# Substitutions in a minibinder against a B30.2/SPRY domain

The target was a B30.2/SPRY domain-containing protein from Cyprininae, possibly a single domain of it. Its binding site lay mainly on β-strands, bordered by loops and a helix near the N-terminus.

Target sequence: MGENFIKAGIRKYACNLTLDPNTAHVLLCLSNGDRTATCVMQKQPYPDHPERFESVQQVLSREILSGRCYWEAEWTGPDGTVGVTYENIQRKSDDLCVVEATAQLGCNSASWKITCASFPYVSHAEEDIYIKASSSCSSKRVGVYVDTTAGILSFYSVSDTLTHLYTFLVAFEDPLYAAFRVDSDSVSFCQI

Starting 64-residue binder: QEPELAFDDQEDMLEYLREHQLPEDSDETETYTVTITEDGEEVVLEVEQTAKGVHIFAVEEEEQ

Here is the predicted structure of the unmutated complex.
């Protein structure tokens, strides 16, 4: 397909995502039509739920990522952490018997993430891979592309243009969800 | 010096790299130059592939 790469881009695969309050850690307030997760001081009055993150300030999308899907997220703090995960990522803090079952995005075999900071890096299965060289990462906005059939997960820095940061090549075994980790400030799905 | 690869878009390039993924236990890094053609204009990329994934280093496109 000989489409204009700059104009058409991967944004043609935009998917409409929202956050699932049943998965949100109690210190995450969801707002903006469940598109924004904000770290707050007061525990939210969420009911107990088997899918709720209890130890890590994370939240998942309501929607399963299928086919070719592109989404963007922006954050207001100094660092932004987003990714994708299988449903079976660890939720509870009381499982003391399995260290590899940590609930943190990128610190287990169920999840992949990017942390956009002064030195941006991606992570999977407790392995951090720092983004090489002159990649621009000064924006507070990241794009995430997934092709669930082909096994492609790509991250981009979003400014006036899309700048590729990293691509994981993964044979995905289960359905994927988008995920935020919000240790401070806020992270939001962007309208594309 | 590696052969130059060419694709119609980034999506096709990434699918090619997925099909030619290095063995899972490889510690090698492969580097090559990829050309993607858009609107009759070439965008040249430098690509670094490991068993775990791909770094792409975009070259500046021409300006109007």
């Amino acid at each position: 397909m000989g489409e204009n790469f700059i104009k058409a881009g991967i944004r043609k695969y935009a998917c409409n995502l929202t956050l699932d309050p049943n998965t949100a850690h109690v210190l995450l307030c969801l707002s903006n039509g469940d598109r924004t997760a904000t770290c707050v001081m007061q525990k939210q009055p969420y009911p107990d739920h088997p899918e709720r993150f209890e130890s890590v300030q994370q939240v998942l999308s309501r929607e399963i990522l299928s086919g070719r899907c592109y989404w963007e997220a922006e954050w207001t703090g100094p660092d932004g952490t987003v990714g994708v995960t299988y449903e079976n990522i660890q939720r509870k803090s009381d499982d003391l018997c399995v260290v590899e079952a940590t609930a943190q995005l990128g610190c287990n075999s169920a999840s992949w993430k990017i942390t956009c900071a002064s030195f941006p890096y991606v992570s999977h299965a407790e392995e951090d891979i720092y983004i090489k060289a002159s990649s621009s990462c000064s924006s507070k906005r990241v794009g995430v592309y997934v092709d669930t059939t082909a096994g492609i997960l790509s991250f981009y820095s979003v400014s006036d243009t899309l700048t590729h940061l990293y691509t994981f090549l993964v044979a995905f075994e289960d359905p994927l969800y988008a995920a935020f980790r919000v240790d401070s400030d806020s992270v939001s799905f962007c309208q594309i | 010096q590696e052969p130059e690869l060419a694709f119609d878009d980034q999506e096709d390039m990434l699918e090619y790299l997925r099909e030619h993924q290095l063995p899972e236990d490889s510690d090698e890094t492969e580097t090559y130059t990829v050309t993607i053609t858009e609107d009759g204009e070439e965008v040249v990329l430098e690509v670094e592939q490991t068993a775990k994934g791909v770094h792409i280093f975009a070259v500046e496109e021409e300006e109007q």

The binder initially set its first helix against target residues including Y13, I152 and L169, while its fourth strand made backbone hydrogen bonds to target H164, Y166 and T167. All structures and binding outcomes here were computed, and none was measured. Each design was made from, and compared with, the best so far, termed the baseline. Substitutions always refer to the binder.

## E61I

Loop residue E61 had no steady contact with the target. With isoleucine there, the prediction was essentially unchanged and the baseline stayed. I61 reached target M1, but this terminal contact apparently added little.

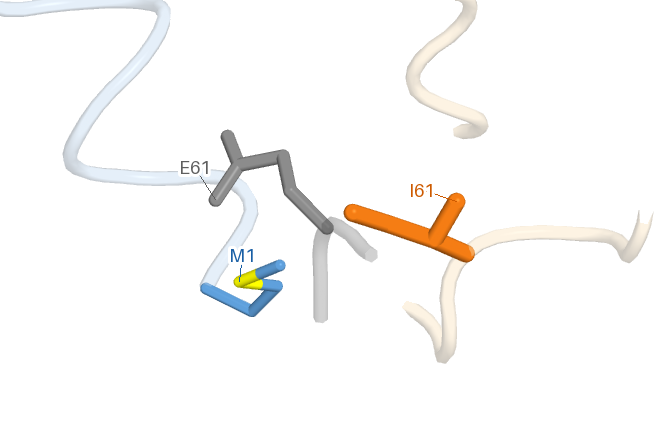
E61I near target M1, with the old binder overlaid on the new pose (old side chain gray, new orange, target blue). Dashes in these pictures mark polar contacts in a single prediction; the text follows the consensus of the predictions, so the two can differ.

## G53L

G53, in the fourth strand, made a backbone hydrogen bond to target Y166. The leucine design ranked far lower and could not be placed reliably on the target. A bulky side chain probably obstructed the strand's close approach.

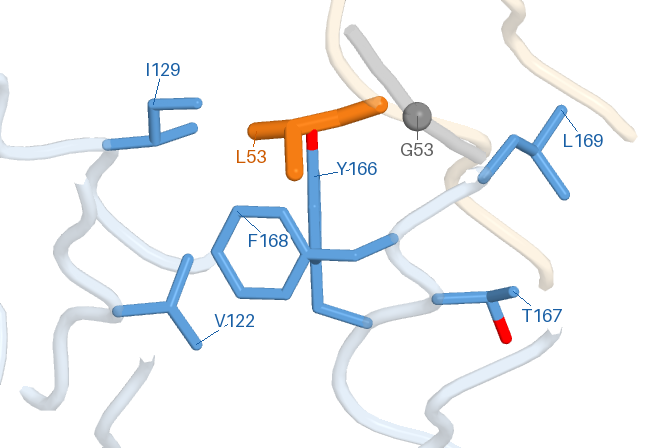
G53L overlaid on the earlier pose, with target I129 and Y166 to L169.

## H55Q

On the same strand, H55 rested against target Y166. Predicted affinity rose with glutamine, and this design became the baseline. Q55 kept that contact and added a hydrogen bond to the backbone of target K132, which its flexible amide may have reached more easily than a ring could. Binder R18 and K52 also gained bonds to the target backbone.

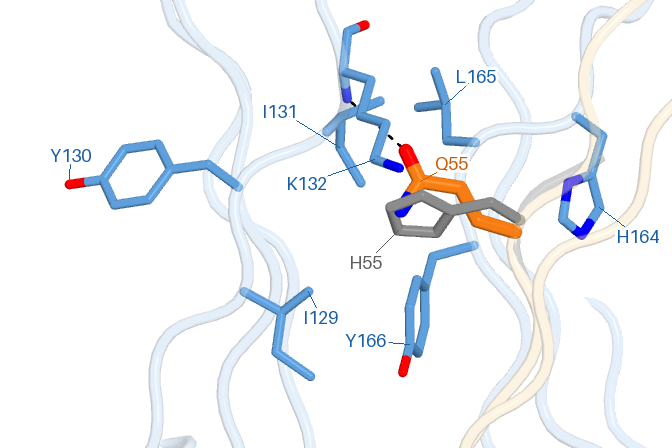
H55Q with target Y130, K132 and Y166.

## R18H + Q55L

Helix residue R18 hydrogen-bonded to the backbone of target A150 and G151 and lay against L169 and A171; Q55 engaged target K132 and Y166. The design came out far behind in the prediction. H18 kept the bond to A150 but not G151, and L55 retained only the Y166 contact. Either lost hydrogen bond could have contributed.

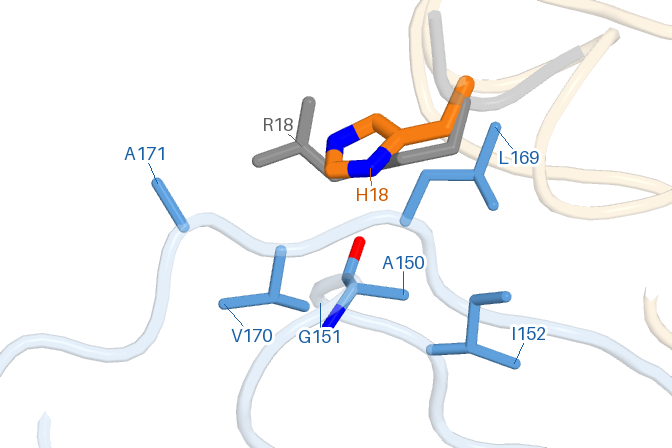
R18H with target A150, G151 and L169.

## G53I + V54S

G53 only grazed target Y166 to L169, while V54 paired its backbone with target T167 and touched L169. Predicted affinity fell sharply, and no reliable pose emerged. Crowding by isoleucine was plausible, although serine may also have weakened the strand.

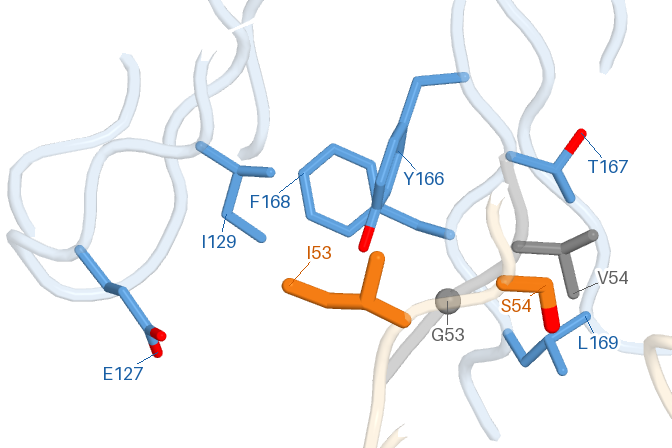
G53I + V54S overlaid on the earlier pose, beside target Y166 to L169.

## G53F + V54H

The same pair, facing target Y166 to L169, received aromatic side chains. This design ranked far lower, with its placement uncertain. The rings may not have fitted where the backbones met, but their effects were not separated.

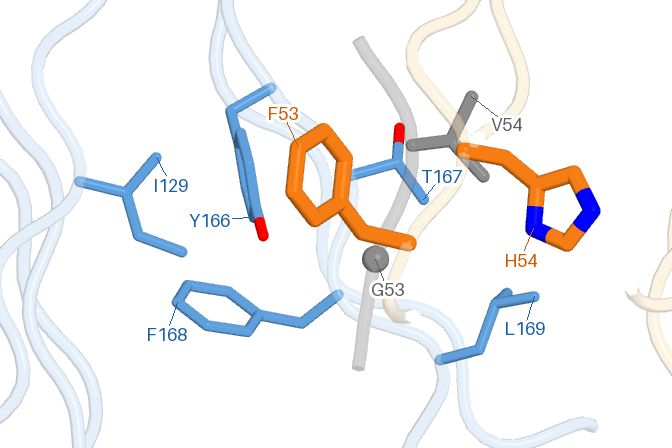
G53F + V54H with target I129 and Y166 to L169.

## L14V

L14, in the first helix, lay against target T167. The valine design was predicted to bind much worse. V14 touched target I152 instead, and binder K52 lost its backbone bond to target L169. Valine is shorter than leucine and less suited to helices, and either property might explain the loss.

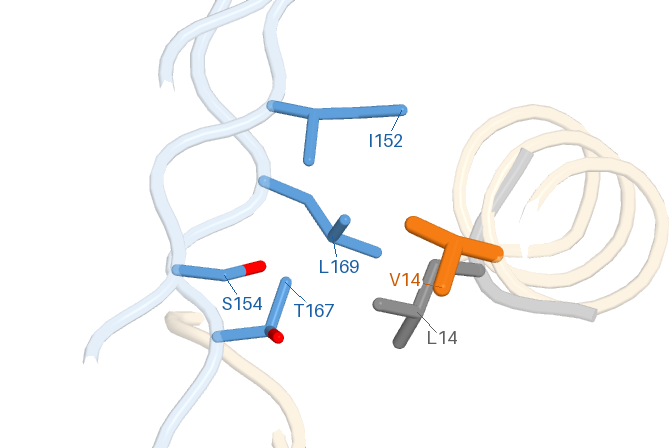
L14V with target I152, S154 and T167.

## R18I

R18 bonded to the target loop at A150 and G151. Isoleucine put the design behind in the prediction. I18 made only nonpolar contacts, with target A150 and I152; the pose shifted, and binder Q21 lost its bond to target L169. Packing apparently could not replace arginine's hydrogen-bond donors.

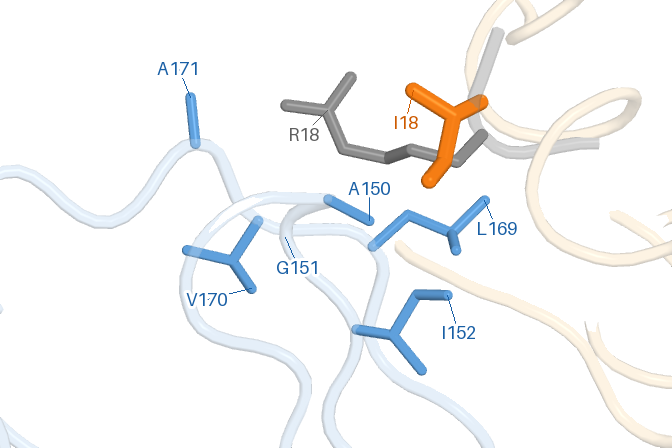
R18I with target A150, G151 and I152.

## E48K + G53R

E48, in the third strand, formed a salt bridge with target K132, and G53 skimmed target Y166 to L169. The design ranked far lower and had no dependable pose. Repulsion between the lysines and crowding by arginine were both possible causes.

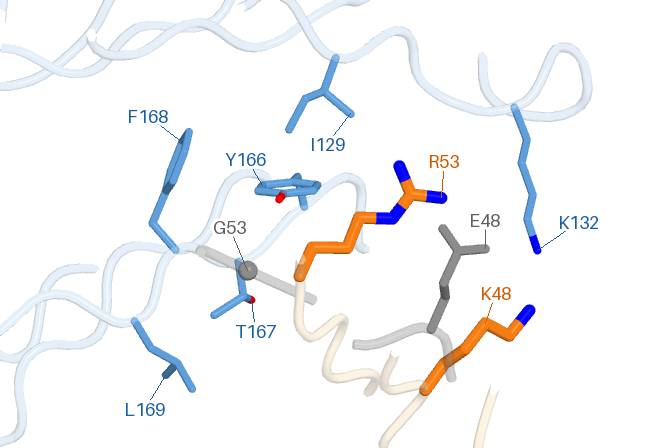
E48K + G53R with target K132 and Y166 to L169.

## E11K + Q55L

Helix residue E11 touched target I10, and Q55 bonded to the backbone of target K132. Predicted affinity fell steeply. K11 brought a positive charge near target R68, L55 lacked the hydrogen bond, and binder E48 lost its salt bridge. Both substitutions may have been costly.

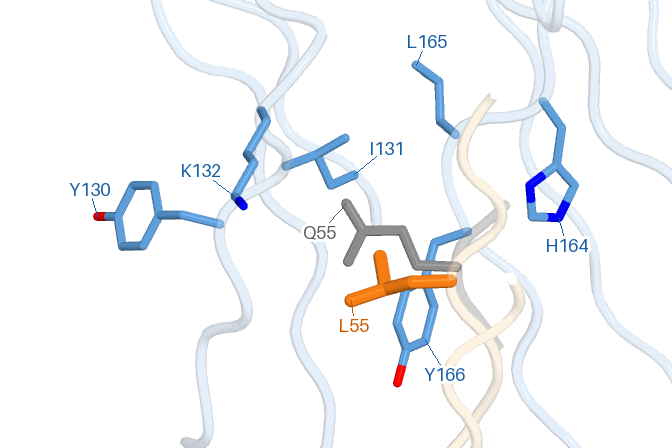
Q55L with target K132 and Y166.

## T31L + L45Y

Neither T31, in the second strand, nor L45, in the third, contacted the target steadily. The pair came out ahead in the prediction and was carried forward. Y45 lay against target F5 and hydrogen-bonded to its backbone, whereas L31 stayed off the interface. Tyrosine's reach and hydroxyl offered a possible explanation, but an effect of L31 on the fold was not excluded.

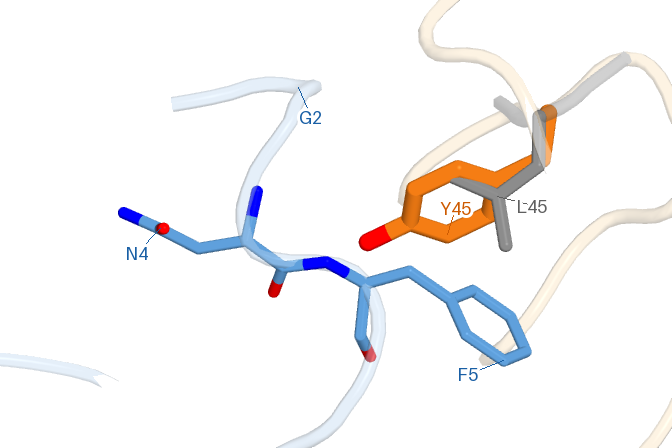
L45Y with target G2, N4 and F5.

## R18Y + I36E

R18 bonded to the backbone of target A150 and touched L169 and A171; I36, in the second strand, had no lasting target contact. The design was predicted to bind far worse. Y18 covered target A150, G151 and L169 without a hydrogen bond, and binder Q10 and Q21 lost theirs too. These losses probably outweighed a new salt bridge from E36 to target K7.

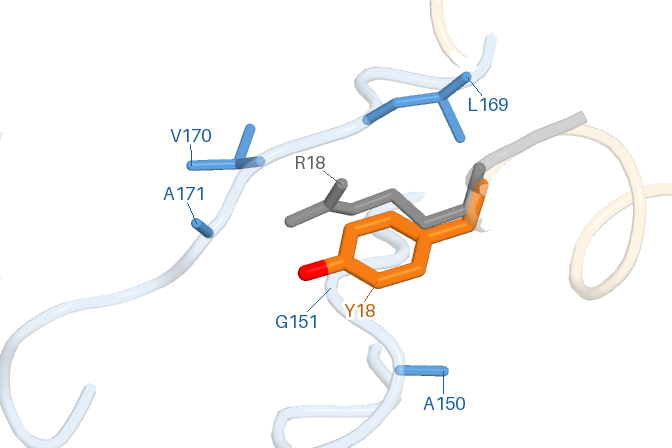
R18Y with target A150, G151 and L169.

## E15D + V54L

Helix residue E15 formed a salt bridge with target R68, close to the like-charged D147, while V54 met target T167 and L169. This design ranked lower. D15 lost steady contact, probably being too short for the bridge. L54 kept its backbone bond but leaned on target T167, possibly displacing binder L14, which lost that contact.

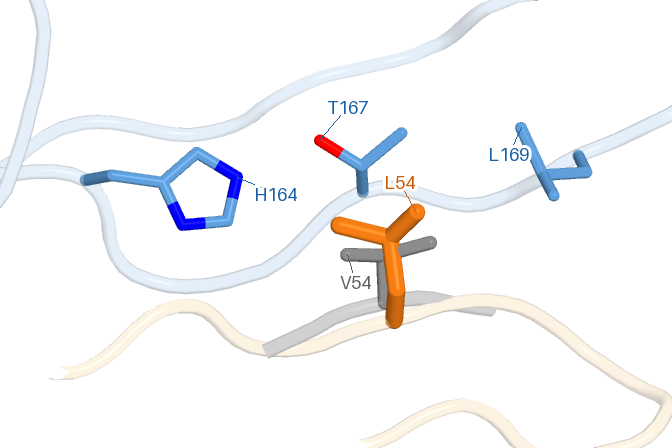
V54L with target H164, T167 and L169.

## E11I + V54A

E11 now only brushed target Y13, R68 and Y145, and V54 still met target T167 and L169. Predicted affinity rose, giving a new baseline. I11 nestled against target I10, Y13 and Y145, a largely nonpolar patch that plausibly suited it better than glutamate. A54 kept the backbone bond but released target L169, which binder L17 now touched; binder Y45 lost its packing against target F5. Neither substitution was tested alone.

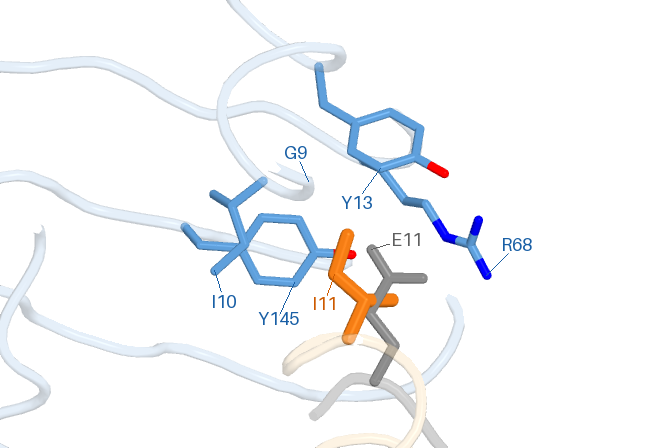
E11I with target I10, Y13 and Y145.

## R18E + A54E

R18 bonded to the backbone of target A150 and G151, and A54 paired with target T167. The design fell far behind in the prediction and could not be placed with confidence. Glutamate cannot donate arginine's hydrogen bonds, and a charge at position 54 may have suited its partly nonpolar surroundings poorly.

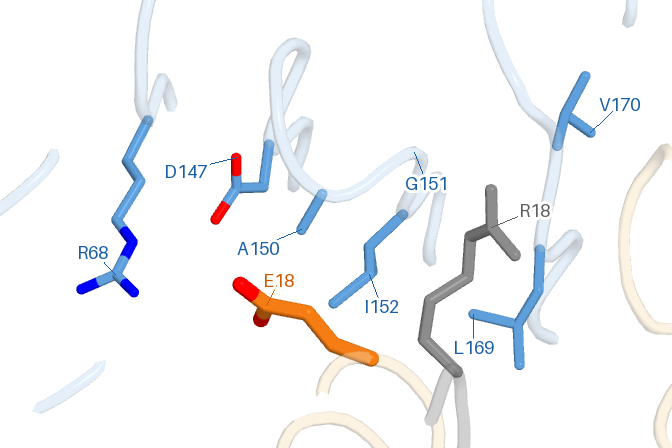
R18E with target D147, A150 and G151.

## L14V + G53E

L14 contacted target Y145, I152 and T167, while G53 sat lightly against target Y166 to L169. The design ranked far lower. E53 did hydrogen-bond to target Y166, but V14 lost target T167, and binder Q10 traded its bond to target Y156 for ones to L162 and H164. Because L14V had been costly alone, the effect of G53E remained unclear.

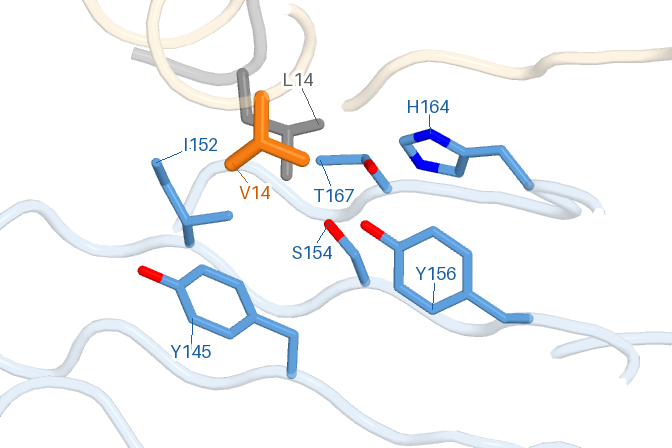
L14V with target Y145, I152 and T167.

## Q21L + E48L

Loop residue Q21 touched target L169 and bonded to its backbone; E48 formed the salt bridge with target K132. Predicted affinity fell. L21 kept only the packing, L48 lost steady contact, and binder Q55 lost its bonds to target Y130 and K132. The missing polar contacts were the likely cause.

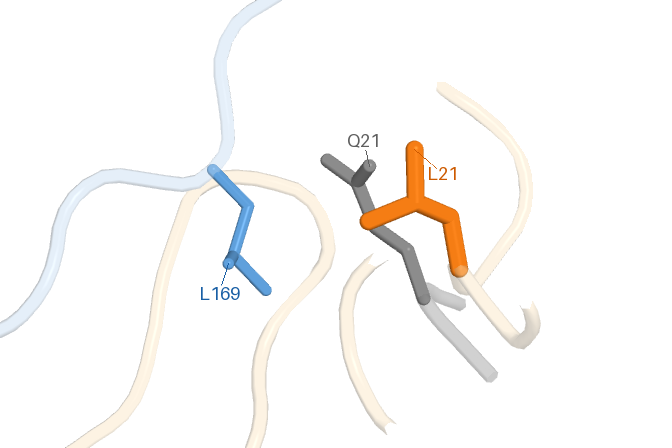
Q21L with target L169.

## H55Q + T31L + L45Y + E11I + V54A

The best design carried these substitutions. It ranked far higher than the starting binder, and its interface was predicted with confidence.

Final binder: QEPELAFDDQIDMLEYLREHQLPEDSDETELYTVTITEDGEEVVYEVEQTAKGAQIFAVEEEEQ

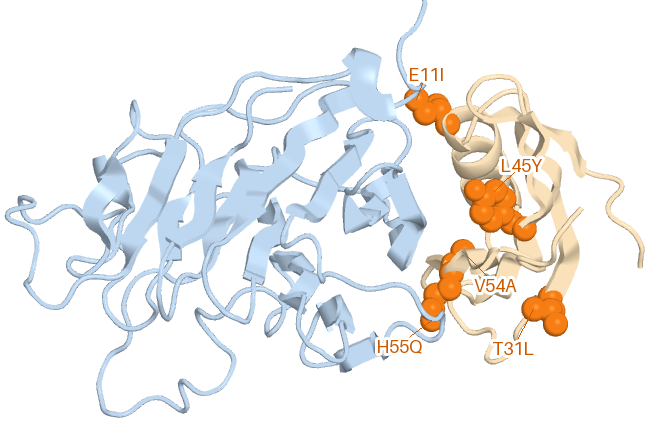
The final complex, with the target pale blue, the binder pale orange and side chains differing from the start as orange spheres.

On the binder's helix, the predictions favored leucine over valine at 14, against target Y145, I152 and T167, and arginine at 18, donating hydrogen bonds to target A150 and G151. Paired substitutions gave less direct support for nonpolar isoleucine at 11 and for a glutamate at 15 long enough to reach target R68.

On the fourth strand, they favored glycine at 53, a small nonpolar residue at 54 pairing with target T167, and glutamine at 55 reaching the target backbone at Y130 and K132. Glutamine at 21, glutamate at 48 opposite target K132, and tyrosine at 45 with leucine at 31 were also preferred, though tested only in pairs.

The predictions argued against bulk at 53, positive charge facing target R68 or K132, and trading hydrogen bonds to the target backbone for nonpolar contact alone.